# Minibinder substitutions against an Aminiphilus histidine triad nucleotide-binding protein

Target sequence: MNEMCLFCGICRGAVAAQVIRQDEWTVSFRDINPVAPGHVLVVPRKHVPSAAQCDDPEMWGHLMCAVVETARAVGFEERGYRLVVNCGEEACQTIPHLHVHLLSGRRFSWPPG

Starting binder, 77 residues: SNKRLRRRKRRARRRYRRKLKRELKKAVKKGESQKEFSKKAFQEIAKIAKENKFSGQEHSELKQESWKKIVKALKNQ

Co-folded model of the target and the binder:
């Protein structure tokens, strides 16, 4: 847990957020500036600064399972959804806490960005 | 027009940072909790971001910056 991290603050309830679901390892909450009609962030409770610094297969498992369960809970399954993990400045990672963007509710372009 | 928008955003952030500093001093003196204070501060950031057309990245950066200051100033309050 990192006291100075905004997402750690959300995970421990110190920062208000629209939490959708959570479990022992993860918290899922709505993005404050959605880029799609459905936009949820799924984060580990543990402070992992980026995807490049997460070499724990169990944590990746917890994150991906939480994404799937969250997509079910918010009703994204039928239309489908896109997962995005940004790692590093050029990939547009702004908050240094690993987070999976769960996006749905419109047709998305291919290729990505 | 883009130069004008960038200047507007800079002024808005500067004005907010000055307000945050003043309000944190008051909150320290009266023992306000981090949670109570950050809720108000983030509501103000959301207003500024909407009014000045901040990108999601610009909005999140200001929130993270502010949270660090709040944590440091209000230590477990």
């Amino acid at each position: 847990m990192n006291e100075m991290c905004l997402f750690c603050g959300i995970c421990r309830g110190a920062v208000a957020a629209q939490v959708i679901r959570q479990d022992e390892w993860t918290v899922s909450f709505r993005d404050i500036n959605p880029v799609a009609p459905g936009h949820v962030l799924v984060v580990p409770r543990k402070h992992v600064p980026s995807a490049a610094q997460c070499d724990d297969p169990e944590m990746w498992g917890h994150l991906m399972c939480a994404v799937v369960e969250t997509a079910r809970a918010v009703g994204f399954e039928e239309r489908g959804y896109r997962l995005v993990v940004n790692c590093g400045e050029e990939a547009c990672q702004t908050i240094p806490h690993l987070h999976v963007h769960l996006l749905s509710g419109r047709r998305f372009s291919w290729p990505p960005g | 027009s883009n130069k004008r928008l960038r200047r507007r955003k800079r002024r808005a952030r500067r004005r907010y940072r000055r307000k945050l500093k003043r309000e944190l001093k008051k909150a320290v003196k009266k023992g306000e909790s981090q949670k109570e204070f950050s809720k108000k501060a983030f509501q103000e950031i959301a207003k500024i971001a909407k009014e000045n057309k901040f990108s999601g990245q610009e909005h999140s950066e200001l929130k993270q910056e502010s949270w660090k200051k709040i944590v440091k100033a209000l230590k477990n309050q």

The site on this histidine triad nucleotide-binding protein consisted mostly of loops. It took in much of the target's stretch from Glu3 to Ala16, including helical Leu6, along with loop residues around Asp31 and Thr94 and the strand residues His39 and His101. All structures and outcomes here are computed predictions, untested by experiment.

## 1. G56H

Note on G56H: predicted binding went up sharply. The starting binder could not be placed reliably on the target. With histidine replacing glycine in helix 3, it took up a defined position, and His56 hydrogen-bonded to target Asp31 while resting against Asp31, Asn33 and Val35. The polar ring probably gave this loop an anchor that glycine could not. The variant became the running best.

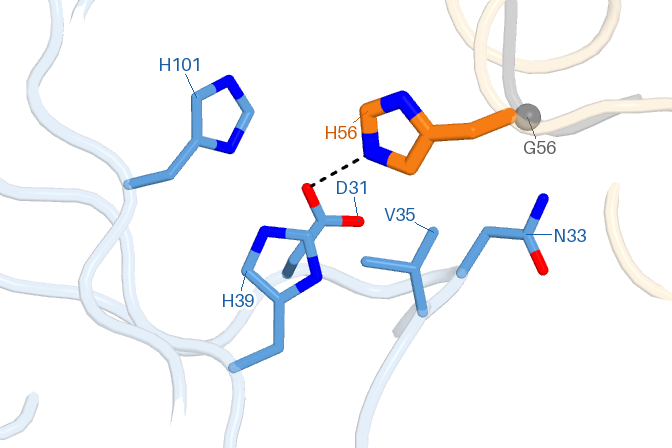
G56H beside target Asp31, Asn33 and Val35, with the old residue in gray, the new side chain in orange and target residues in blue. Here and below, any dashes link polar atoms that lie close in one sampled model; only those that persist from model to model count as bonds in the text.

## 2. W67F and K72R

Variant W67F/K72R was annotated as strongly affinity-lowering in the prediction. In helix 3, binder Trp67 had hydrogen-bonded to the backbone of target Glu3 and Cys5 and lain against Met4, Cys5, Leu6, Ala14 and Val15. Binder Lys72 had touched target Met4. The variant had no dependable placement and was dropped. Phenylalanine lacks tryptophan's ring NH, a plausible cause, though the substitutions were not separated.

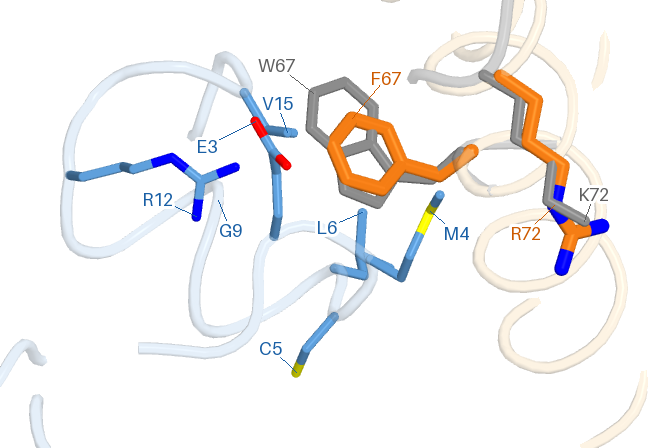
W67F and K72R near target Glu3, Met4, Cys5 and Leu6.

## 3. Q57N

Q57N was evaluated for its effect on modelled binding, and the call was strongly unfavorable. Gln57, in binder helix 3, had leaned on target Cys92, whereas asparagine only grazed Cys92 and Thr94. The same amide on a chain one carbon shorter apparently lacked the reach, and Gln57 stayed.

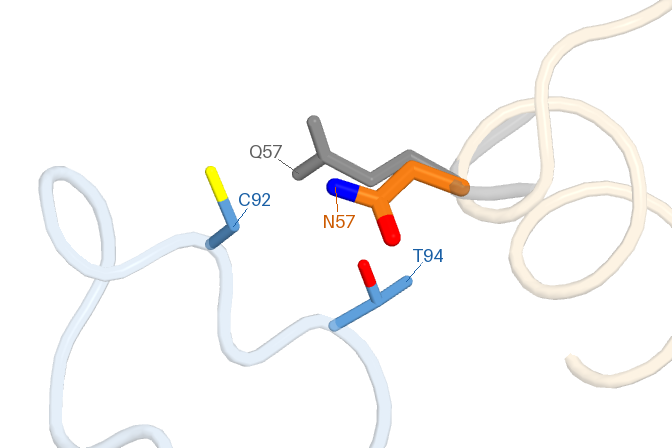
Q57N beside target Cys92 and Thr94.

## 4. S38D and K39W

For predicted binding, S38D with K39W was very harmful. In binder helix 2, Ser38 had just brushed target Ala14 and Lys39 had no lasting contact, yet the variant lost its defined position. Those sparse contacts did not explain the result, and neither substitution was kept.

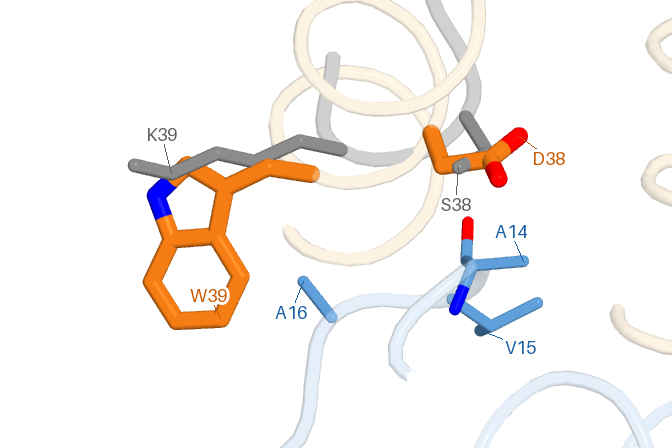
S38D and K39W near target Ala14, Val15 and Ala16.

## 5. Q34L

In models of the complex, the Q34L variant bound less favorably than the running best. Gln34, in binder helix 2, had made no consistent contact. Leucine skimmed target Ala14, while neighboring binder Lys35 lost its packing against that residue. This looked like a poor trade, and Gln34 was retained.

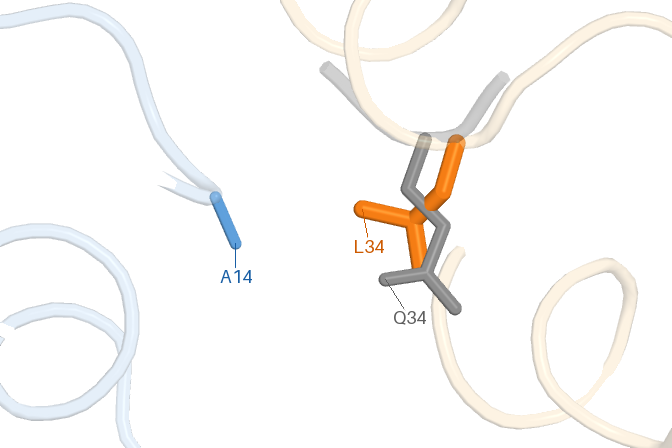
Q34L beside target Ala14.

## 6. K35S and F42I

Note on K35S with F42I: computed binding fell steeply. Binder Lys35 had hydrogen-bonded to the backbone of target Gly13 and touched Ala14, while binder Phe42 had covered target Leu6 and Val15. The variant found no reliable placement and was discarded. Smaller side chains may have loosened the hold of helix 2 at either point.

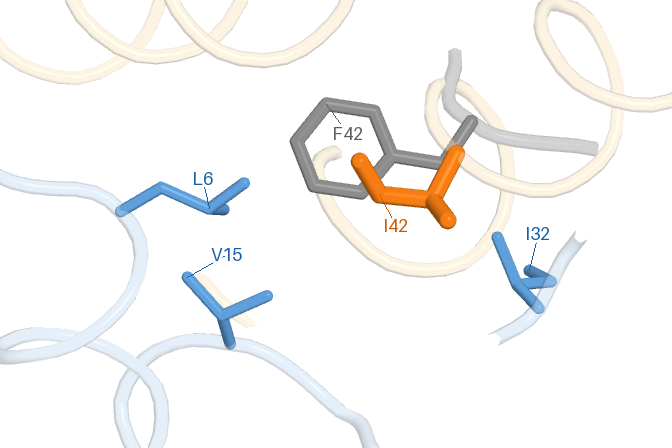
F42I near target Leu6, Val15 and Ile32.

## 7. S60M and K72V

Variant S60M/K72V was predicted to be affinity-enhancing. In binder helix 3, Ser60 had sat against target Thr94 and Ile95, whereas methionine reached Phe7 and Ile95. Binder position 72 touched target Met4 before and after. A long nonpolar chain at 60 plausibly suited its hydrophobic neighbors, but the gain could be credited only to the pair. Both entered the running best.

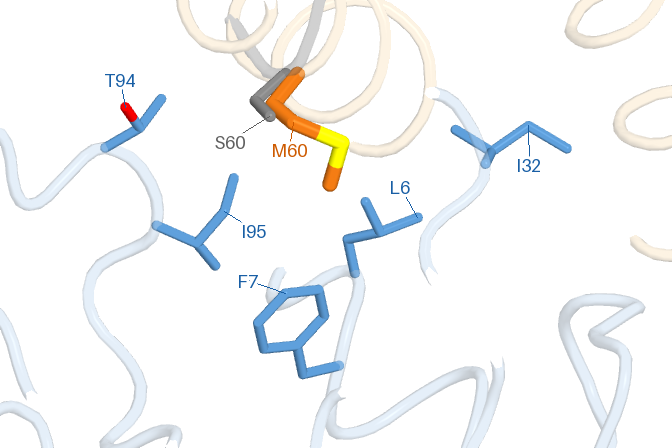
S60M among target Phe7, Thr94 and Ile95.

## 8. K68N

K68N was assessed for its effect on predicted binding, and the call was unfavorable. Lysine and asparagine both met target Met4 from binder helix 3, but binder Trp67 lost its packing against target Cys5. Asparagine is shorter and a poorer helix former, which may have disturbed the adjacent tryptophan. Lys68 stayed.

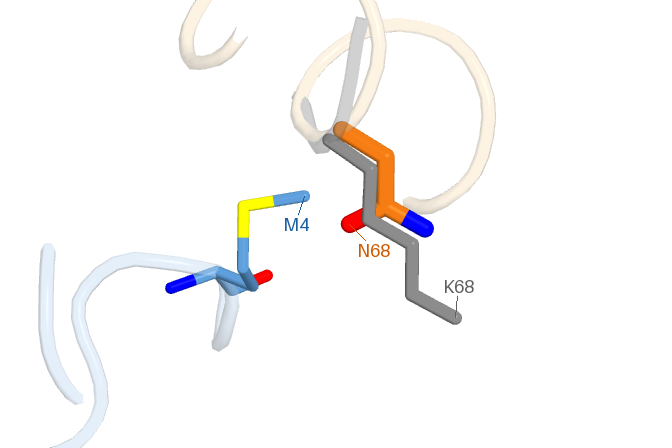
K68N beside target Met4.

## 9. F42N and Q57E

For modelled binding, F42N with Q57E was harmful. Binder Phe42 had lain across target Leu6 and Val15, while asparagine scarcely reached Val15. In the running best, binder Gln57 touched target Cys92 and hydrogen-bonded to Thr94; glutamate kept only the Cys92 contact. Either the lost nonpolar cover or the lost bond could have mattered, and the pair was dropped.

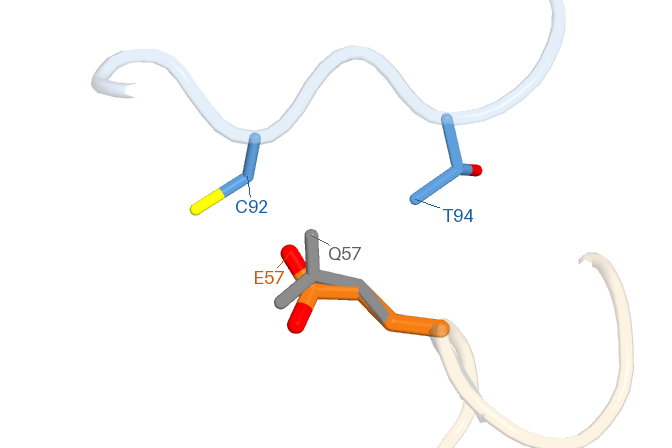
Q57E beside target Cys92 and Thr94.

## 10. V71I

In the computed complex, the V71I variant bound far less favorably than the running best. Both side chains met target Glu3 and Met4 from helix 3. However, binder Trp67 lost its hydrogen bond to target Glu3 and its packing against Met4, and binder His59 lost contact with target Ile32. The extra carbon may have nudged the helix out of a close fit. Val71 was kept.

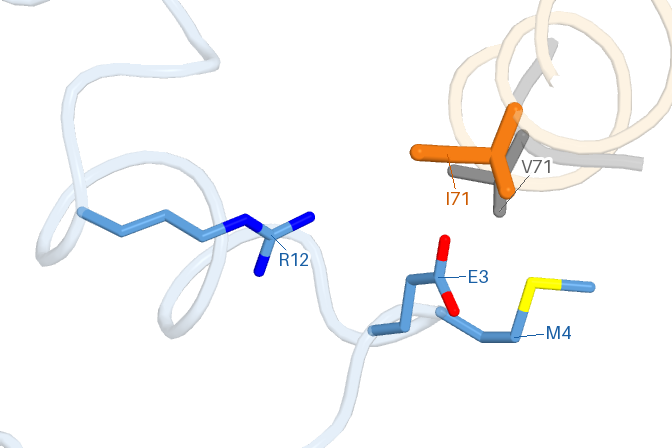
V71I near target Glu3, Met4 and Arg12.

## 11. K68V

Note on K68V: expected binding dropped sharply. Binder Lys68 had rested on target Met4, and with valine the binder could no longer be positioned with confidence. Like asparagine, valine is short, uncharged and less suited to helices than lysine, so reach, charge or helix stability could account for both results. Lys68 again stayed.

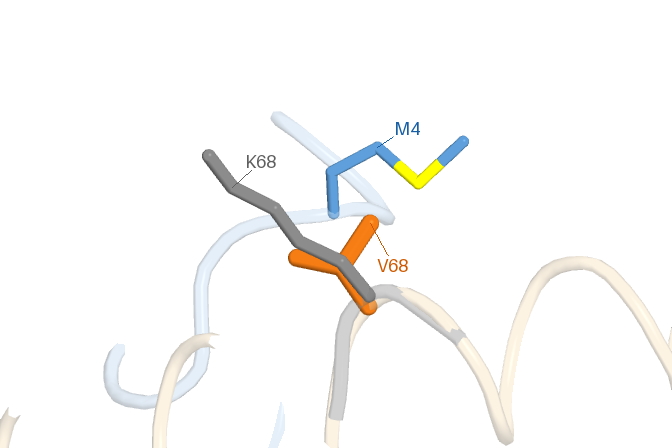
K68V beside target Met4, with the variant laid onto the earlier design's pose.

## 12. Q64L

Variant Q64L was annotated as affinity-lowering in the prediction. Gln64, in binder helix 3, had hydrogen-bonded to the backbone of target Met4 and Leu6 and touched Ile95. Leucine kept only the Ile95 contact. Binder Met60 also shifted from target Phe7 and Ile95 to Thr94, and binder Trp67 lost its bond to target Cys5. This stretch of backbone seemed to need a polar partner, and Gln64 remained.

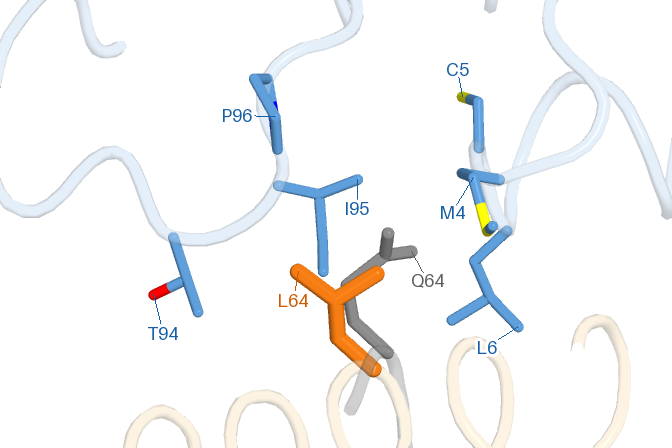
Q64L near target Met4, Leu6 and Ile95.

## 13. F42K and M60E

F42K with M60E was evaluated for computed binding, and the call was strongly unfavorable. Binder Phe42 had contacted target Leu6 and Val15, and binder Met60 had contacted target Phe7 and Ile95. The variant had no settled placement and was set aside. Burying charge against these nonpolar patches was probably costly, although each substitution's share was unknown.

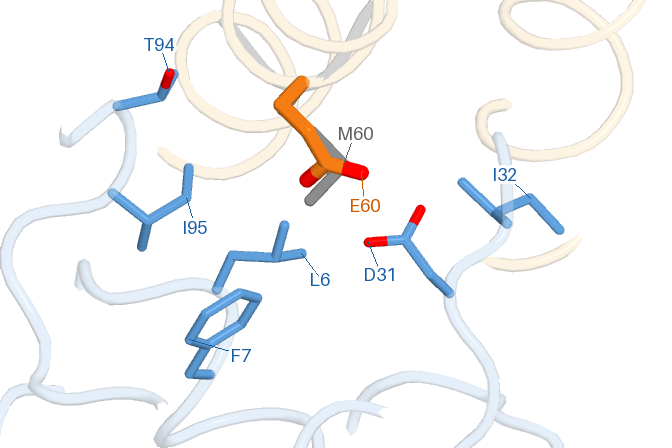
M60E near target Phe7 and Ile95, with the variant laid onto the earlier design's pose.

## 14. W67V

For predicted binding, W67V was harmful. Of the broad packing and backbone hydrogen bonds made by binder Trp67, valine preserved only contact with target Leu6. Binder Lys35 exchanged its bond to target Gly13 for a backbone-to-backbone bond with Ala14 and reached Ala16, while binder Met60 gained target Thr94. These adjustments apparently could not replace the large ring, and Trp67 stayed.

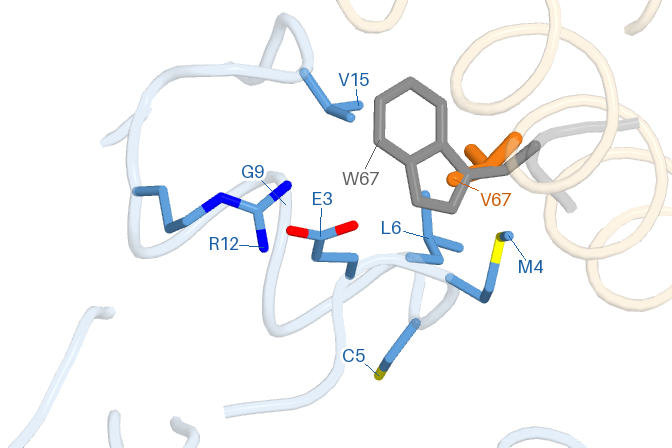
W67V among target Glu3, Met4, Cys5, Leu6 and Val15.

## 15. K35M

In models of the complex, the K35M variant bound less favorably than the running best. Methionine in binder helix 2 still lay against target Ala14 but lost lysine's hydrogen bond to the Gly13 backbone. The chains are similar in size, which suggested that the missing amino group mattered. Lys35 was retained.

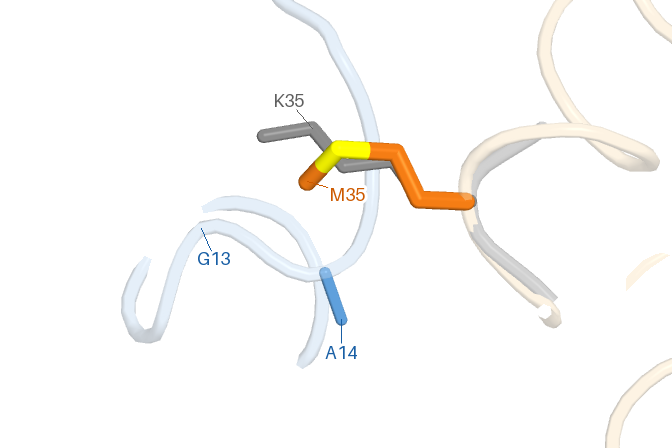
K35M beside target Gly13 and Ala14.

## 16. K63L

Note on K63L: predicted binding went up. Both side chains met target Leu6 from binder helix 3, but leucine probably matched that nonpolar surface better by bringing no charge. Elsewhere, binder Met60 traded target Phe7 for Thr94, and binder His59 lost target Ile32, so neither lost contact appeared essential. K63L joined the running best.

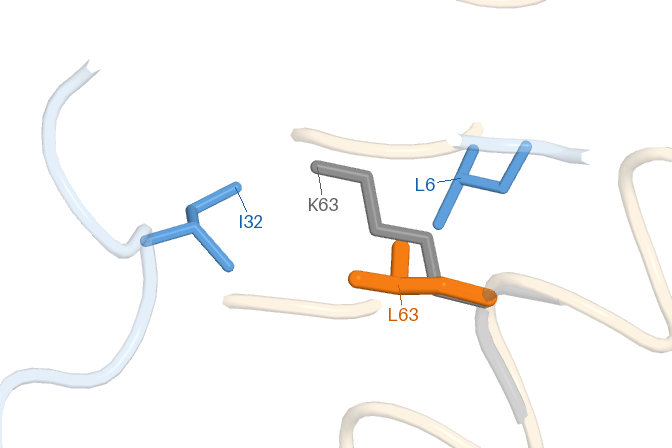
K63L near target Leu6 and Ile32.

## 17. H56M and Q57F

Variant H56M/Q57F was predicted to be strongly affinity-lowering. Binder Met56 touched only target Asn33, giving up histidine's hydrogen bond to Asp31 and its packing against Asp31 and Val35. Binder Phe57 lay against target Cys92 and Thr94 but lacked glutamine's bond to Thr94. Losing either polar interaction could have contributed, and neither substitution was kept.

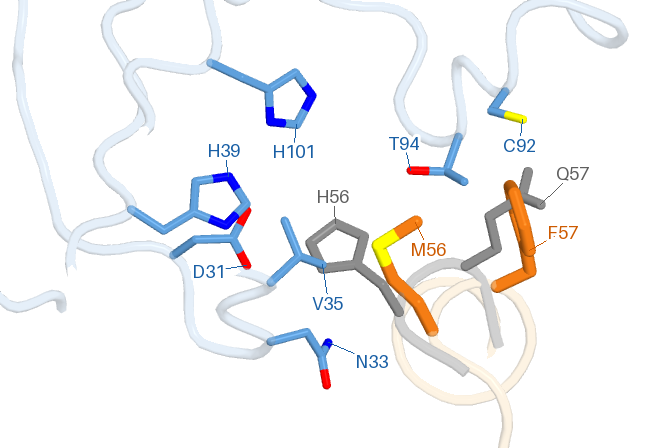
H56M and Q57F near target Asp31, Asn33, Val35, Cys92 and Thr94.

## The resulting design

The best design overall carried G56H, S60M, K63L and K72V. It had a confidently modelled interface and was predicted to bind far better than the start.

Final sequence: SNKRLRRRKRRARRRYRRKLKRELKKAVKKGESQKEFSKKAFQEIAKIAKENKFSHQEHMELLQESWKKIVVALKNQ

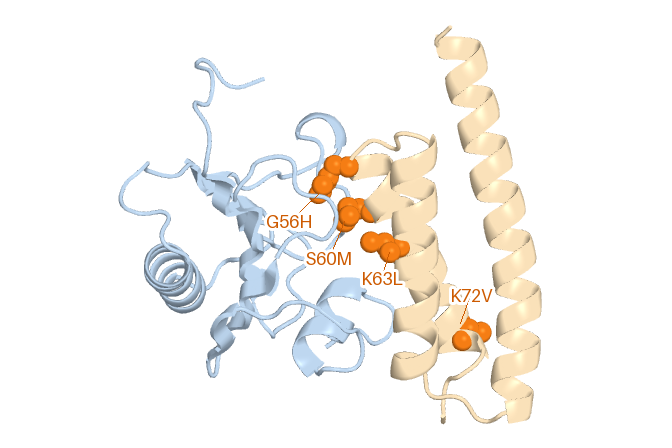
The whole final complex, with the target in pale blue, the binder in pale orange and side chains that differ from the start as orange spheres.

## What the target wants from a binder

The predictions favored an interface carried by binder helix 3, with hydrogen-bonding side chains facing the target's polar groups and backbone. Binder His56 paired with target Asp31 and brought the largest gain. Binder Gln57 reached target Thr94, while binder Gln64 and Trp67 engaged the target backbone from Glu3 to Leu6. From helix 2, binder Lys35 bonded to target Gly13. Binder His59 and Glu61 also met the target but were never varied.

Against the target's hydrophobic residues, the predictions generally favored nonpolar partners: binder Phe42 and Leu63 at target Leu6, binder Met60 at target Ile95, and binder Val71 and Val72 at target Met4. The evidence for positions 42, 60 and 72 came only from paired substitutions. Binder position 68 was an exception, where lysine fared better than valine or asparagine.

The predictions argued against shortening binder residues 57, 67 or 68, enlarging Val71, removing side-chain hydrogen bonds at 35 or 64, making 56 and 57 both nonpolar, and placing charges at 42 and 60 together.